# Fitting a nanobody to outer membrane porin F

The target was outer membrane porin F from Moraxellaceae, possibly a single domain of it: MLFDTDKSVVKSQYHDKIKEAADFLASHPNATVVIEGHTDSRASEPYNQALSERRANAVRNVLIKNYGVNPDIITAEGHGELRPIASNNTAEGRQQNRRVVAVFTY

The binder began as this nanobody (VHH): QVQLVETGGGSVQAGDSLTLSCAASERISRLIELGWYRQVPGKEREPVAALVTFSGRTNYADSVEGRFTISRDNAKNTMYLRMSSLKPEDTAVYYCAAIKRISTNGYYDYWGQGTQVTVSS

The predicted pose of the binder on its target:
């Protein structure tokens, strides 16, 4: 699990990925970014939408507070379970779907 | 969609060098991370080398460090894997890969079709 249940704190093992995103933005002053949250299909769609939004916002907050990213260039979106990249019928596929993704426009 | 096409595979003797190329259909300067993977039949695909485009930072699997070098030529829109001191255990299908975004799950956005490298003892 990349995040603790019911918490907005991003686990330390993923700070390297978040730092990489911050470094990208520092290298590309005209870039903007959308932080997308995604879930597997194990719960209801409204629950997964809310969970994905909370996780996306947690990562956005780390980028702003810990790395000084300008709030005006970074947004957070939850996509719940609606954008799978692997099968929800296997444990491996569900783990792939549980993700946060930084999508840059630059 | 980014299309990736590997070339440069072939058969060589142990101790030889070989350079793989990966041509991209889109500017590689707009990709965030470039990578090489390999797969031996019956085994899982494994990472070999990675390059972060905007910083130039590289990472290598322990089994190839000191022998393989990932690089790129933005003008030719091509990434490379220079392989030296090749060993029979380097025999595999080699894939190039690219990421256009940063993701916590390690998912790669784009993959080539692969090129065979065979190293005879």
């Amino acid at each position: 699990m990349l995040f603790d249940t019911d918490k907005s704190v991003v686990k330390s093992q993923y700070h390297d990925k978040i730092k990489e995103a911050a470094d990208f933005l520092a290298s590309h002053p005209n870039a903007t970014v959308v932080i997308e949250g995604h879930t597997d299909s194990r719960a209801s769609e409204p629950y997964n939408q809310a969970l994905s939004e909370r996780r996306a916002n947690a990562v956005r907050n780390v980028l702003i507070k810990n790395y000084g990213v300008n709030p005006d260039i970074i947004t957070a979106e939850g996509h719940g379970e609606l954008r799978p990249i692997a099968s929800n019928n296997t444990a491996e596929g569900r783990q792939q779907n549980r993700r946060v993704v930084a999508v840059f426009t630059y | 969609q980014v299309q990736l096409v590997e070339t440069g595979g072939g058969s060589v003797q142990a101790g030889d060098s070989l350079t793989l190329s990966c041509a991209a259909s889109e500017r590689i300067s707009r990709l965030i991370e470039l990578g090489w993977y390999r797969q031996v039949p019956g085994k899982e695909r494994e990472p070999v080398a990675a390059l972060v485009t905007f910083s130039g930072r590289t990472n290598y699997a322990d089994s190839v460090e000191g022998r393989f070098t990932i690089s790129r030529d933005n003008a030719k829109n091509t990434m490379y894997l220079r392989m030296s001191s090749l060993k029979p255990e380097d025999t595999a299908v080699y894939y190039c890969a690219a990421i256009k975004r940063i993701s916590t799950n390690g998912y790669y956005d784009y993959w080539g079709q692969g090129t065979q490298v065979t190293v005879s003892s």

The site combined a helical face, running through target Lys17, Glu20 and Phe24, with a strand spanning target Arg99 to Phe104. The nanobody's first two binding loops, CDR1 and CDR2, met the helix and nearby aromatic residues, while CDR3 ran along the strand. Numbering is sequential along each chain and follows no antibody scheme.

All structures and binding effects described here were computed, and none was measured. A script chose the replacements, making each candidate from the running best, initially the starting design.

## 1. p.Ile102Leu and p.Tyr107Gly

Binder Ile102 sat among target Lys17, Glu20, Ala21 and Phe104, its backbone hydrogen-bonded to that of target Ala102. Binder Tyr107 rested on target Ile85. Together, the replacements were predicted to destabilize the complex. No reliable binding pose emerged, so the new contacts were unknown. Leucine's shifted branch may have fitted poorly, or glycine may have sacrificed useful packing.

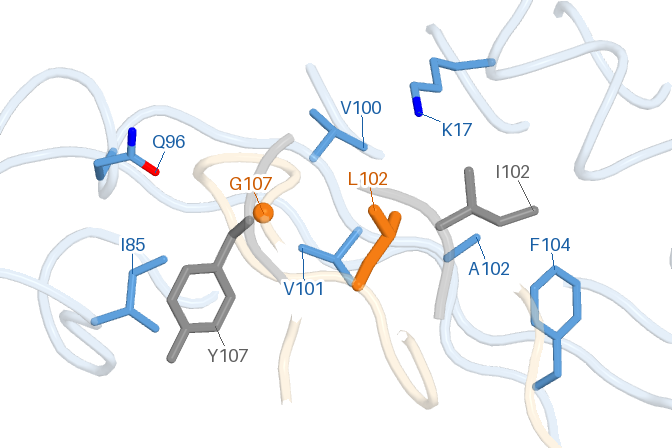
Replacements p.Ile102Leu and p.Tyr107Gly overlaid on the earlier pose, with old side chains gray, new ones orange and target residues, including Lys17, Ile85 and Phe104, blue. These views use one predicted model apiece and draw its polar contacts as dashes; the description keeps to bonds found in a majority of the models.

## 2. p.Phe54Tyr and p.Tyr107Pro

In CDR2, Phe54 lay against target Glu20, Asp23, Phe24 and His28, while binder Tyr107 touched target Ile85. The prediction was a less stable complex, with an uncertain pose. Burying tyrosine's hydroxyl could have been costly, and proline could have strained CDR3.

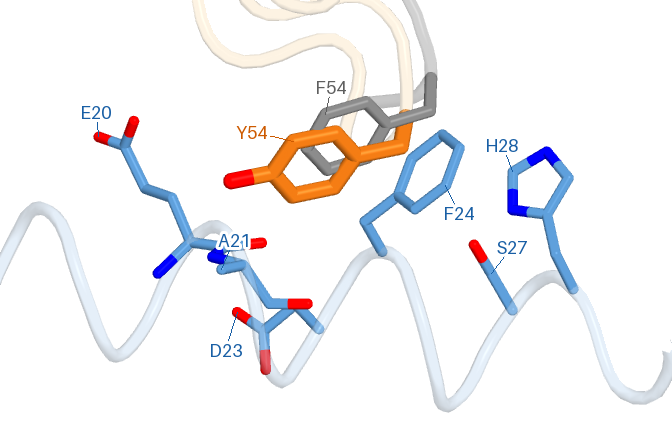
Replacement p.Phe54Tyr beside target Glu20, Asp23, Phe24 and His28.

## 3. p.Ile102Met and p.Tyr107Phe

Binder Ile102 bridged the target's helix and strand, and binder Tyr107 covered target Ile85. Though chemically conservative, this pair was predicted to destabilize the complex. The nanobody could not be placed reliably. Flexible methionine may have filled the space less well than compact isoleucine, but the lost tyrosine hydroxyl could also have mattered.

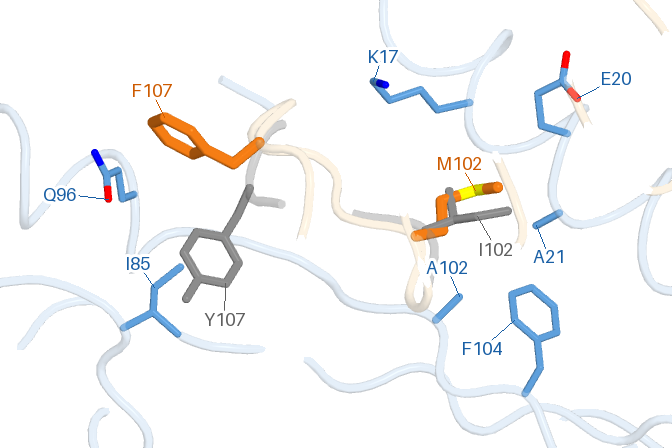
Replacements p.Ile102Met and p.Tyr107Phe with target Lys17, Ala21, Ile85 and Phe104.

## 4. p.Arg30Gly and p.Phe54Trp

Arg30 in CDR1 hydrogen-bonded through its backbone to target Tyr106, and binder Phe54 leaned on the helix. Destabilization was predicted, with no dependable pose. Glycine might have loosened CDR1, or tryptophan might have crowded the helix.

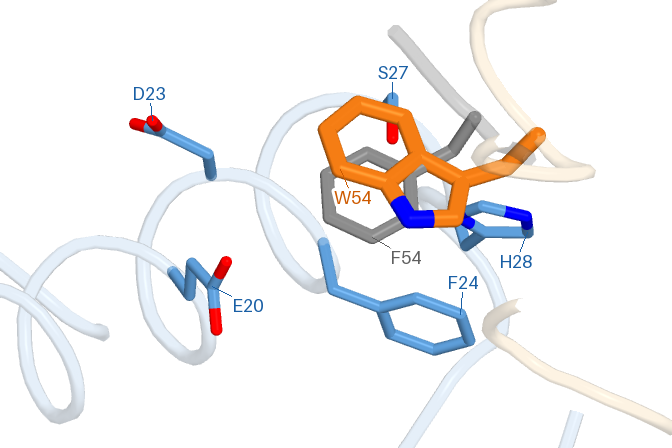
Replacement p.Phe54Trp near target Asp23, Phe24 and His28.

## 5. p.Arg30Ile and p.Asn105Gln

Binder Asn105 hydrogen-bonded to the backbone of target Gln96 and lay against target Arg99. Binder Arg30 supplied the backbone link to target Tyr106. Replacing both was predicted to destabilize the complex and left its geometry unresolved. Glutamine's extra carbon may have carried its amide beyond a good bonding position.

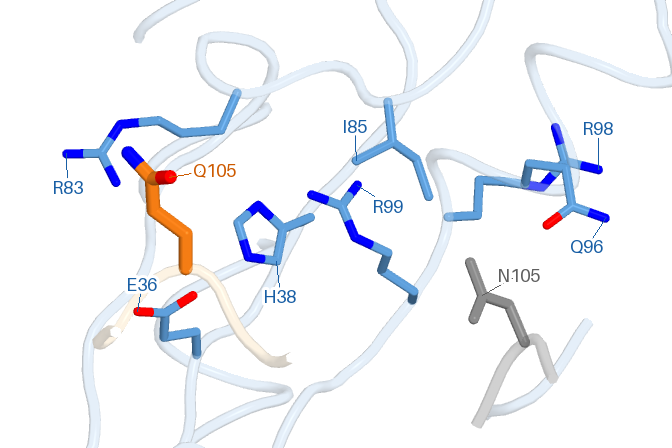
Replacement p.Asn105Gln overlaid on the earlier pose, near target Ile85, Gln96 and Arg99.

## 6. p.Leu31Phe and p.Glu33Asp

Binder Leu31 only grazed target Tyr106, while binder Glu33 sat near another negative charge, target Glu20. This candidate's complex was predicted to be less stable, and its contacts could not be assigned. Aspartate shortens the side chain but keeps the charge, so any repulsion may have persisted.

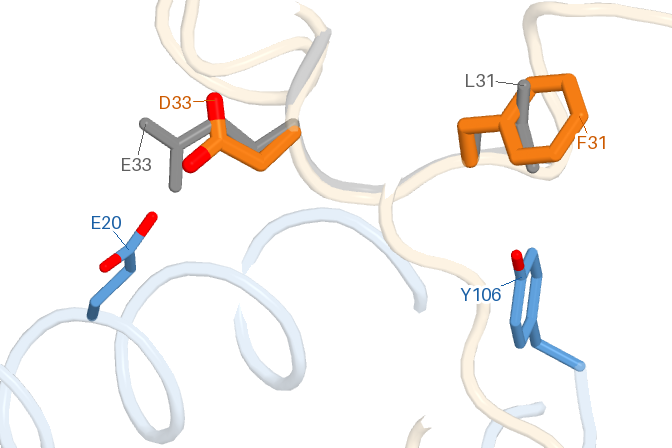
Replacements p.Leu31Phe and p.Glu33Asp overlaid on the earlier pose, with target Glu20 and Tyr106.

## 7. p.Ile32Gln and p.Phe54Trp

Binder Ile32 nestled against target Phe24 and Phe104, sharing the former with binder Phe54. The replacements were predicted to destabilize the complex, and no trustworthy pose resulted. A polar amide probably suited this aromatic patch poorly, although tryptophan's bulk offered another explanation.

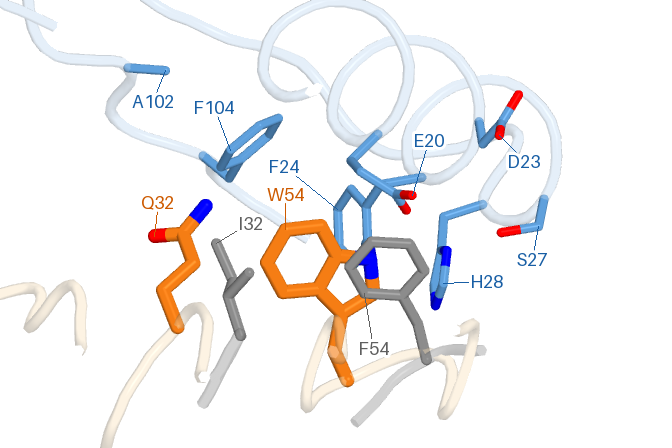
Replacements p.Ile32Gln and p.Phe54Trp with target Phe24, His28 and Phe104.

## 8. p.Leu31Met and p.Ile32Tyr

Of these CDR1 neighbors, Leu31 brushed target Tyr106 and Ile32 met target Phe24 and Phe104. Predicted stability fell when both changed. The binding geometry was uncertain, but tyrosine may have needed more room than the target's rings allowed.

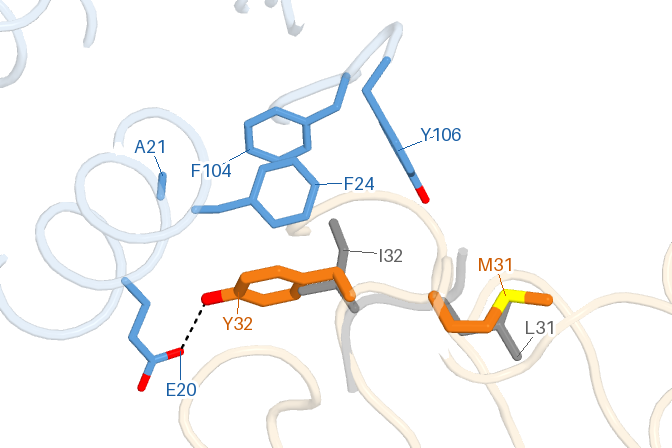
Replacements p.Leu31Met and p.Ile32Tyr beside target Phe24, Phe104 and Tyr106.

## 9. p.Arg30Tyr and p.Ile32Val

Binder Arg30 bonded to target Tyr106, close to the aromatic patch occupied by binder Ile32. This combination was predicted to destabilize the complex and gave no clear pose. Valine, one carbon smaller, might have left a gap, though its effect could not be separated from the tyrosine's.

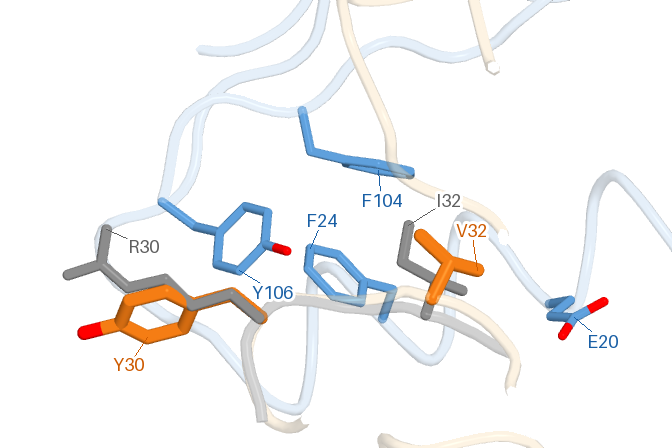
Replacements p.Arg30Tyr and p.Ile32Val overlaid on the earlier pose, with target Phe24, Phe104 and Tyr106.

## 10. p.Ile102Leu and p.Tyr107Arg

Binder Ile102 was tucked between the helix and target Phe104, while binder Tyr107 contacted target Ile85. The calculation predicted a destabilized complex without settling its arrangement. Leucine's shape was again a possible cause, as was placing charged arginine beside a nonpolar target residue.

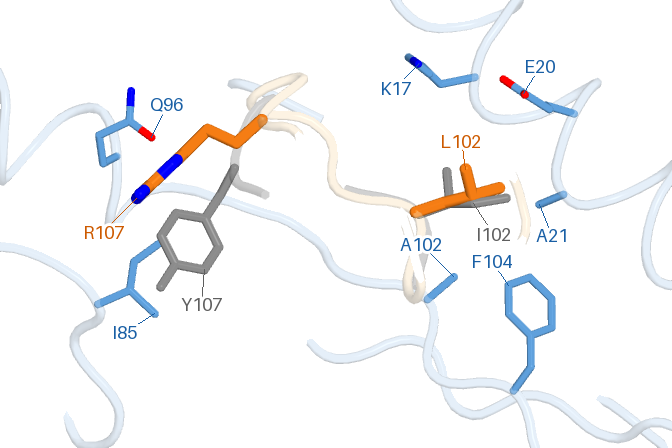
Replacements p.Ile102Leu and p.Tyr107Arg near target Ala21, Ile85 and Phe104.

## 11. p.Ile32Phe and p.Ser103Tyr

Binder Ile32 touched target Phe24 and Phe104, and the small binder Ser103 lay against target Val101. Introducing two rings was predicted to destabilize the complex. With no reliable pose, crowding at either position remained only a plausible explanation.

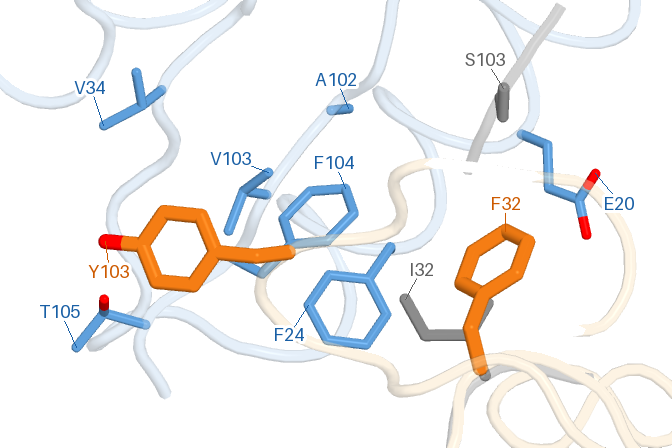
Replacements p.Ile32Phe and p.Ser103Tyr overlaid on the earlier pose, with target Phe24, Val103 and Phe104.

## 12. p.Ser103Gly and p.Thr104Leu

Binder Thr104 contacted target Leu2, Tyr14 and Val100, bonding to the Val100 backbone through both its own backbone and its hydroxyl. Binder Ser103 touched target Val101. A loss of stability was predicted, and the pose was undetermined. Leucine cannot supply that hydroxyl bond, and glycine may have made the segment too flexible.

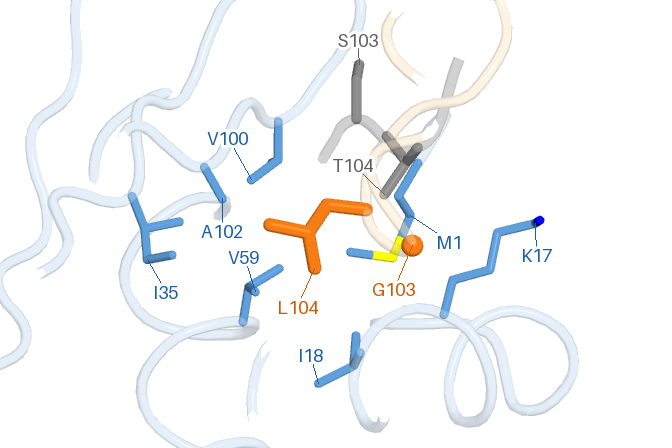
Replacements p.Ser103Gly and p.Thr104Leu among target Lys17, Ile18, Val100 and Ala102.

## 13. p.Phe54Tyr and p.Ile102Ala

Binder Phe54 and Ile102 both pressed against the helix around target Glu20. These replacements were predicted to destabilize the complex, with no convincing placement of the nanobody. Alanine probably left space unfilled, and the added tyrosine hydroxyl may have carried its own cost.

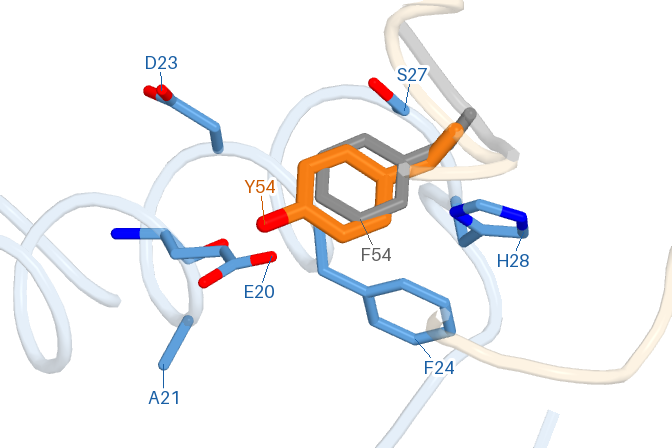
Replacement p.Phe54Tyr overlaid on the earlier pose, beside target Glu20, Phe24 and His28.

## 14. p.Ile32Phe and p.Thr104Ile

Binder Ile32 occupied the aromatic patch, while binder Thr104 bonded to the backbone of target Val100. The modelled complex was destabilized, and its contacts were unclear. Isoleucine keeps threonine's branching but lacks its hydroxyl, so a lost hydrogen bond could have contributed, as could phenylalanine's size.

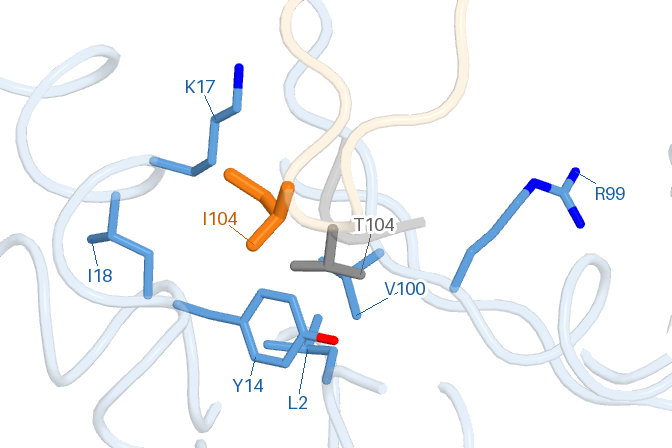
Replacement p.Thr104Ile with target Leu2, Tyr14 and Val100.

## 15. p.Arg30Ser and p.Ile99Gly

Binder Arg30 made its backbone bond to target Tyr106, whereas Ile99 in CDR3 had no consistent target contact. The pair was predicted to stabilize the complex greatly, and both replacements entered the running best.

Binder Ser30 kept the backbone bond, Gly99 made no lasting contact, and Glu33 gained packing against target Glu20. These contacts hardly explained so large a gain. Smaller side chains may have let the loops settle more comfortably, but neither replacement was tested alone.

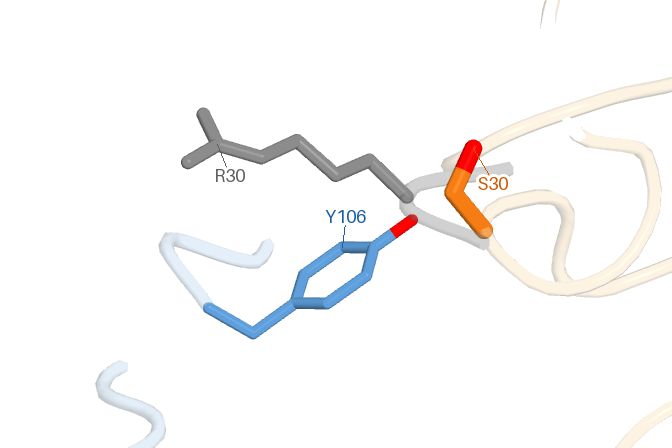
Replacement p.Arg30Ser beside target Tyr106.

## 16. p.Asn59Asp and p.Arg101Tyr

Asn59 in CDR2 skimmed target Leu2, and binder Arg101 lay across target Val101 and Val103. Relative to the new running best, this candidate was predicted to destabilize the complex severely.

Binder Tyr101 still touched both valines, but Asp59 had no persistent contact and Thr104 lost its packing against target Tyr14. The ring may have shifted CDR3. Removing a positive charge while adding a negative one could also have been unfavorable near the target's acidic residues.

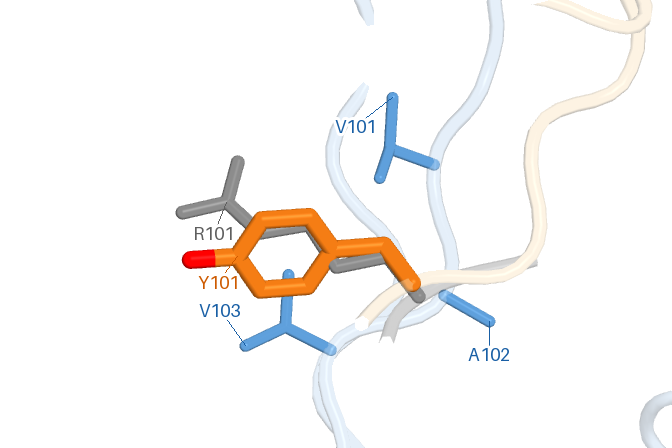
Replacement p.Arg101Tyr with target Val101, Ala102 and Val103.

## 17. p.Phe54Gly and p.Arg101Phe

Binder Phe54 covered the helix around target Phe24, and binder Arg101 met target Val101 and Val103. A large destabilization was predicted, with no credible pose. Glycine probably forfeited the helix packing, while losing the arginine may have hurt here too.

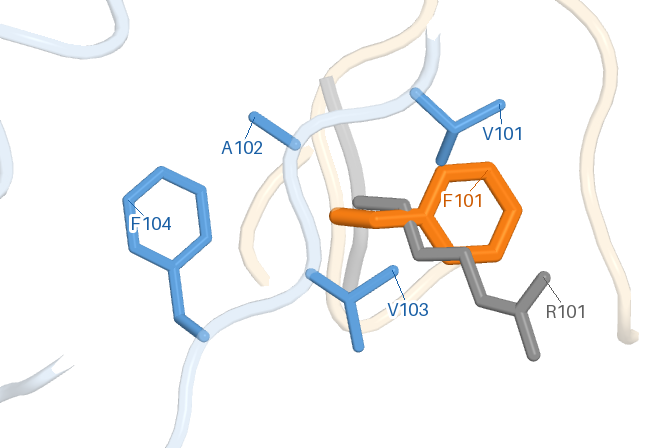
Replacement p.Arg101Phe near target Val101, Val103 and Phe104.

## 18. p.Gly99Ser and p.Tyr107His

Binder Gly99 had no regular partner on the target, while binder Tyr107 rested on target Ile85. This candidate was predicted to stabilize the complex and became the running best, retaining Ser30.

Binder His107 still packed against target Ile85, and binder Ser99 made no sustained contact, so the contacts left the gain unexplained. Serine may have steadied the loop, or histidine's smaller, polar ring may have fitted better.

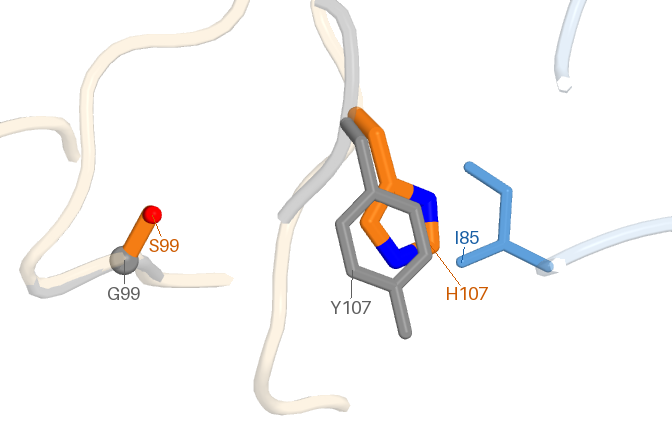
Replacements p.Gly99Ser and p.Tyr107His with target Ile85.

## The resulting nanobody

The best design overall was candidate 18: QVQLVETGGGSVQAGDSLTLSCAASERISSLIELGWYRQVPGKEREPVAALVTFSGRTNYADSVEGRFTISRDNAKNTMYLRMSSLKPEDTAVYYCAASKRISTNGHYDYWGQGTQVTVSS

It differed from the start by p.Arg30Ser, p.Ile99Ser and p.Tyr107His, which together were predicted to stabilize the complex greatly. In its confidently modelled interface, binder Glu33 formed a salt bridge with target Lys17 while remaining near target Glu20. Binder Val52 also touched that glutamate, and binder Ile32 reached target Tyr106.

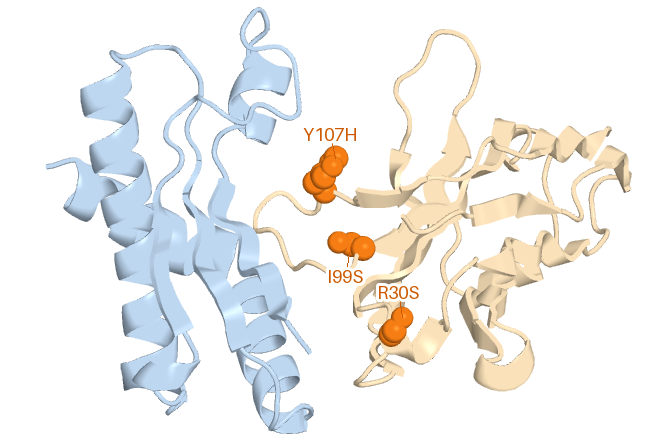
The whole final complex, with the target pale blue, the binder pale orange and side chains that differ from the start as orange spheres.

## What this target wants from a binder

The predictions favored keeping a closely fitted hydrophobic center: binder Ile32 against target Phe24 and Phe104, binder Phe54 on the helix, and binder Ile102 between helix and strand. Along the strand, they favored backbone pairing through binder Ile102 and Thr104, supported by binder Arg101 and a small Ser103. Short polar side chains completed this surface, with binder Thr104 bonding to target Val100 and binder Asn105 to target Gln96.

Around that center, the favored binders had serine at position 30, glycine or serine at 99, and a ring at 107, best as histidine alongside Ser99. Because replacements came in pairs, each individual preference remained an inference. With that caution, the predictions argued against resizing or reshaping binder positions 32, 54 and 102, removing the hydroxyl at 104, or exchanging Arg101 for an aromatic residue.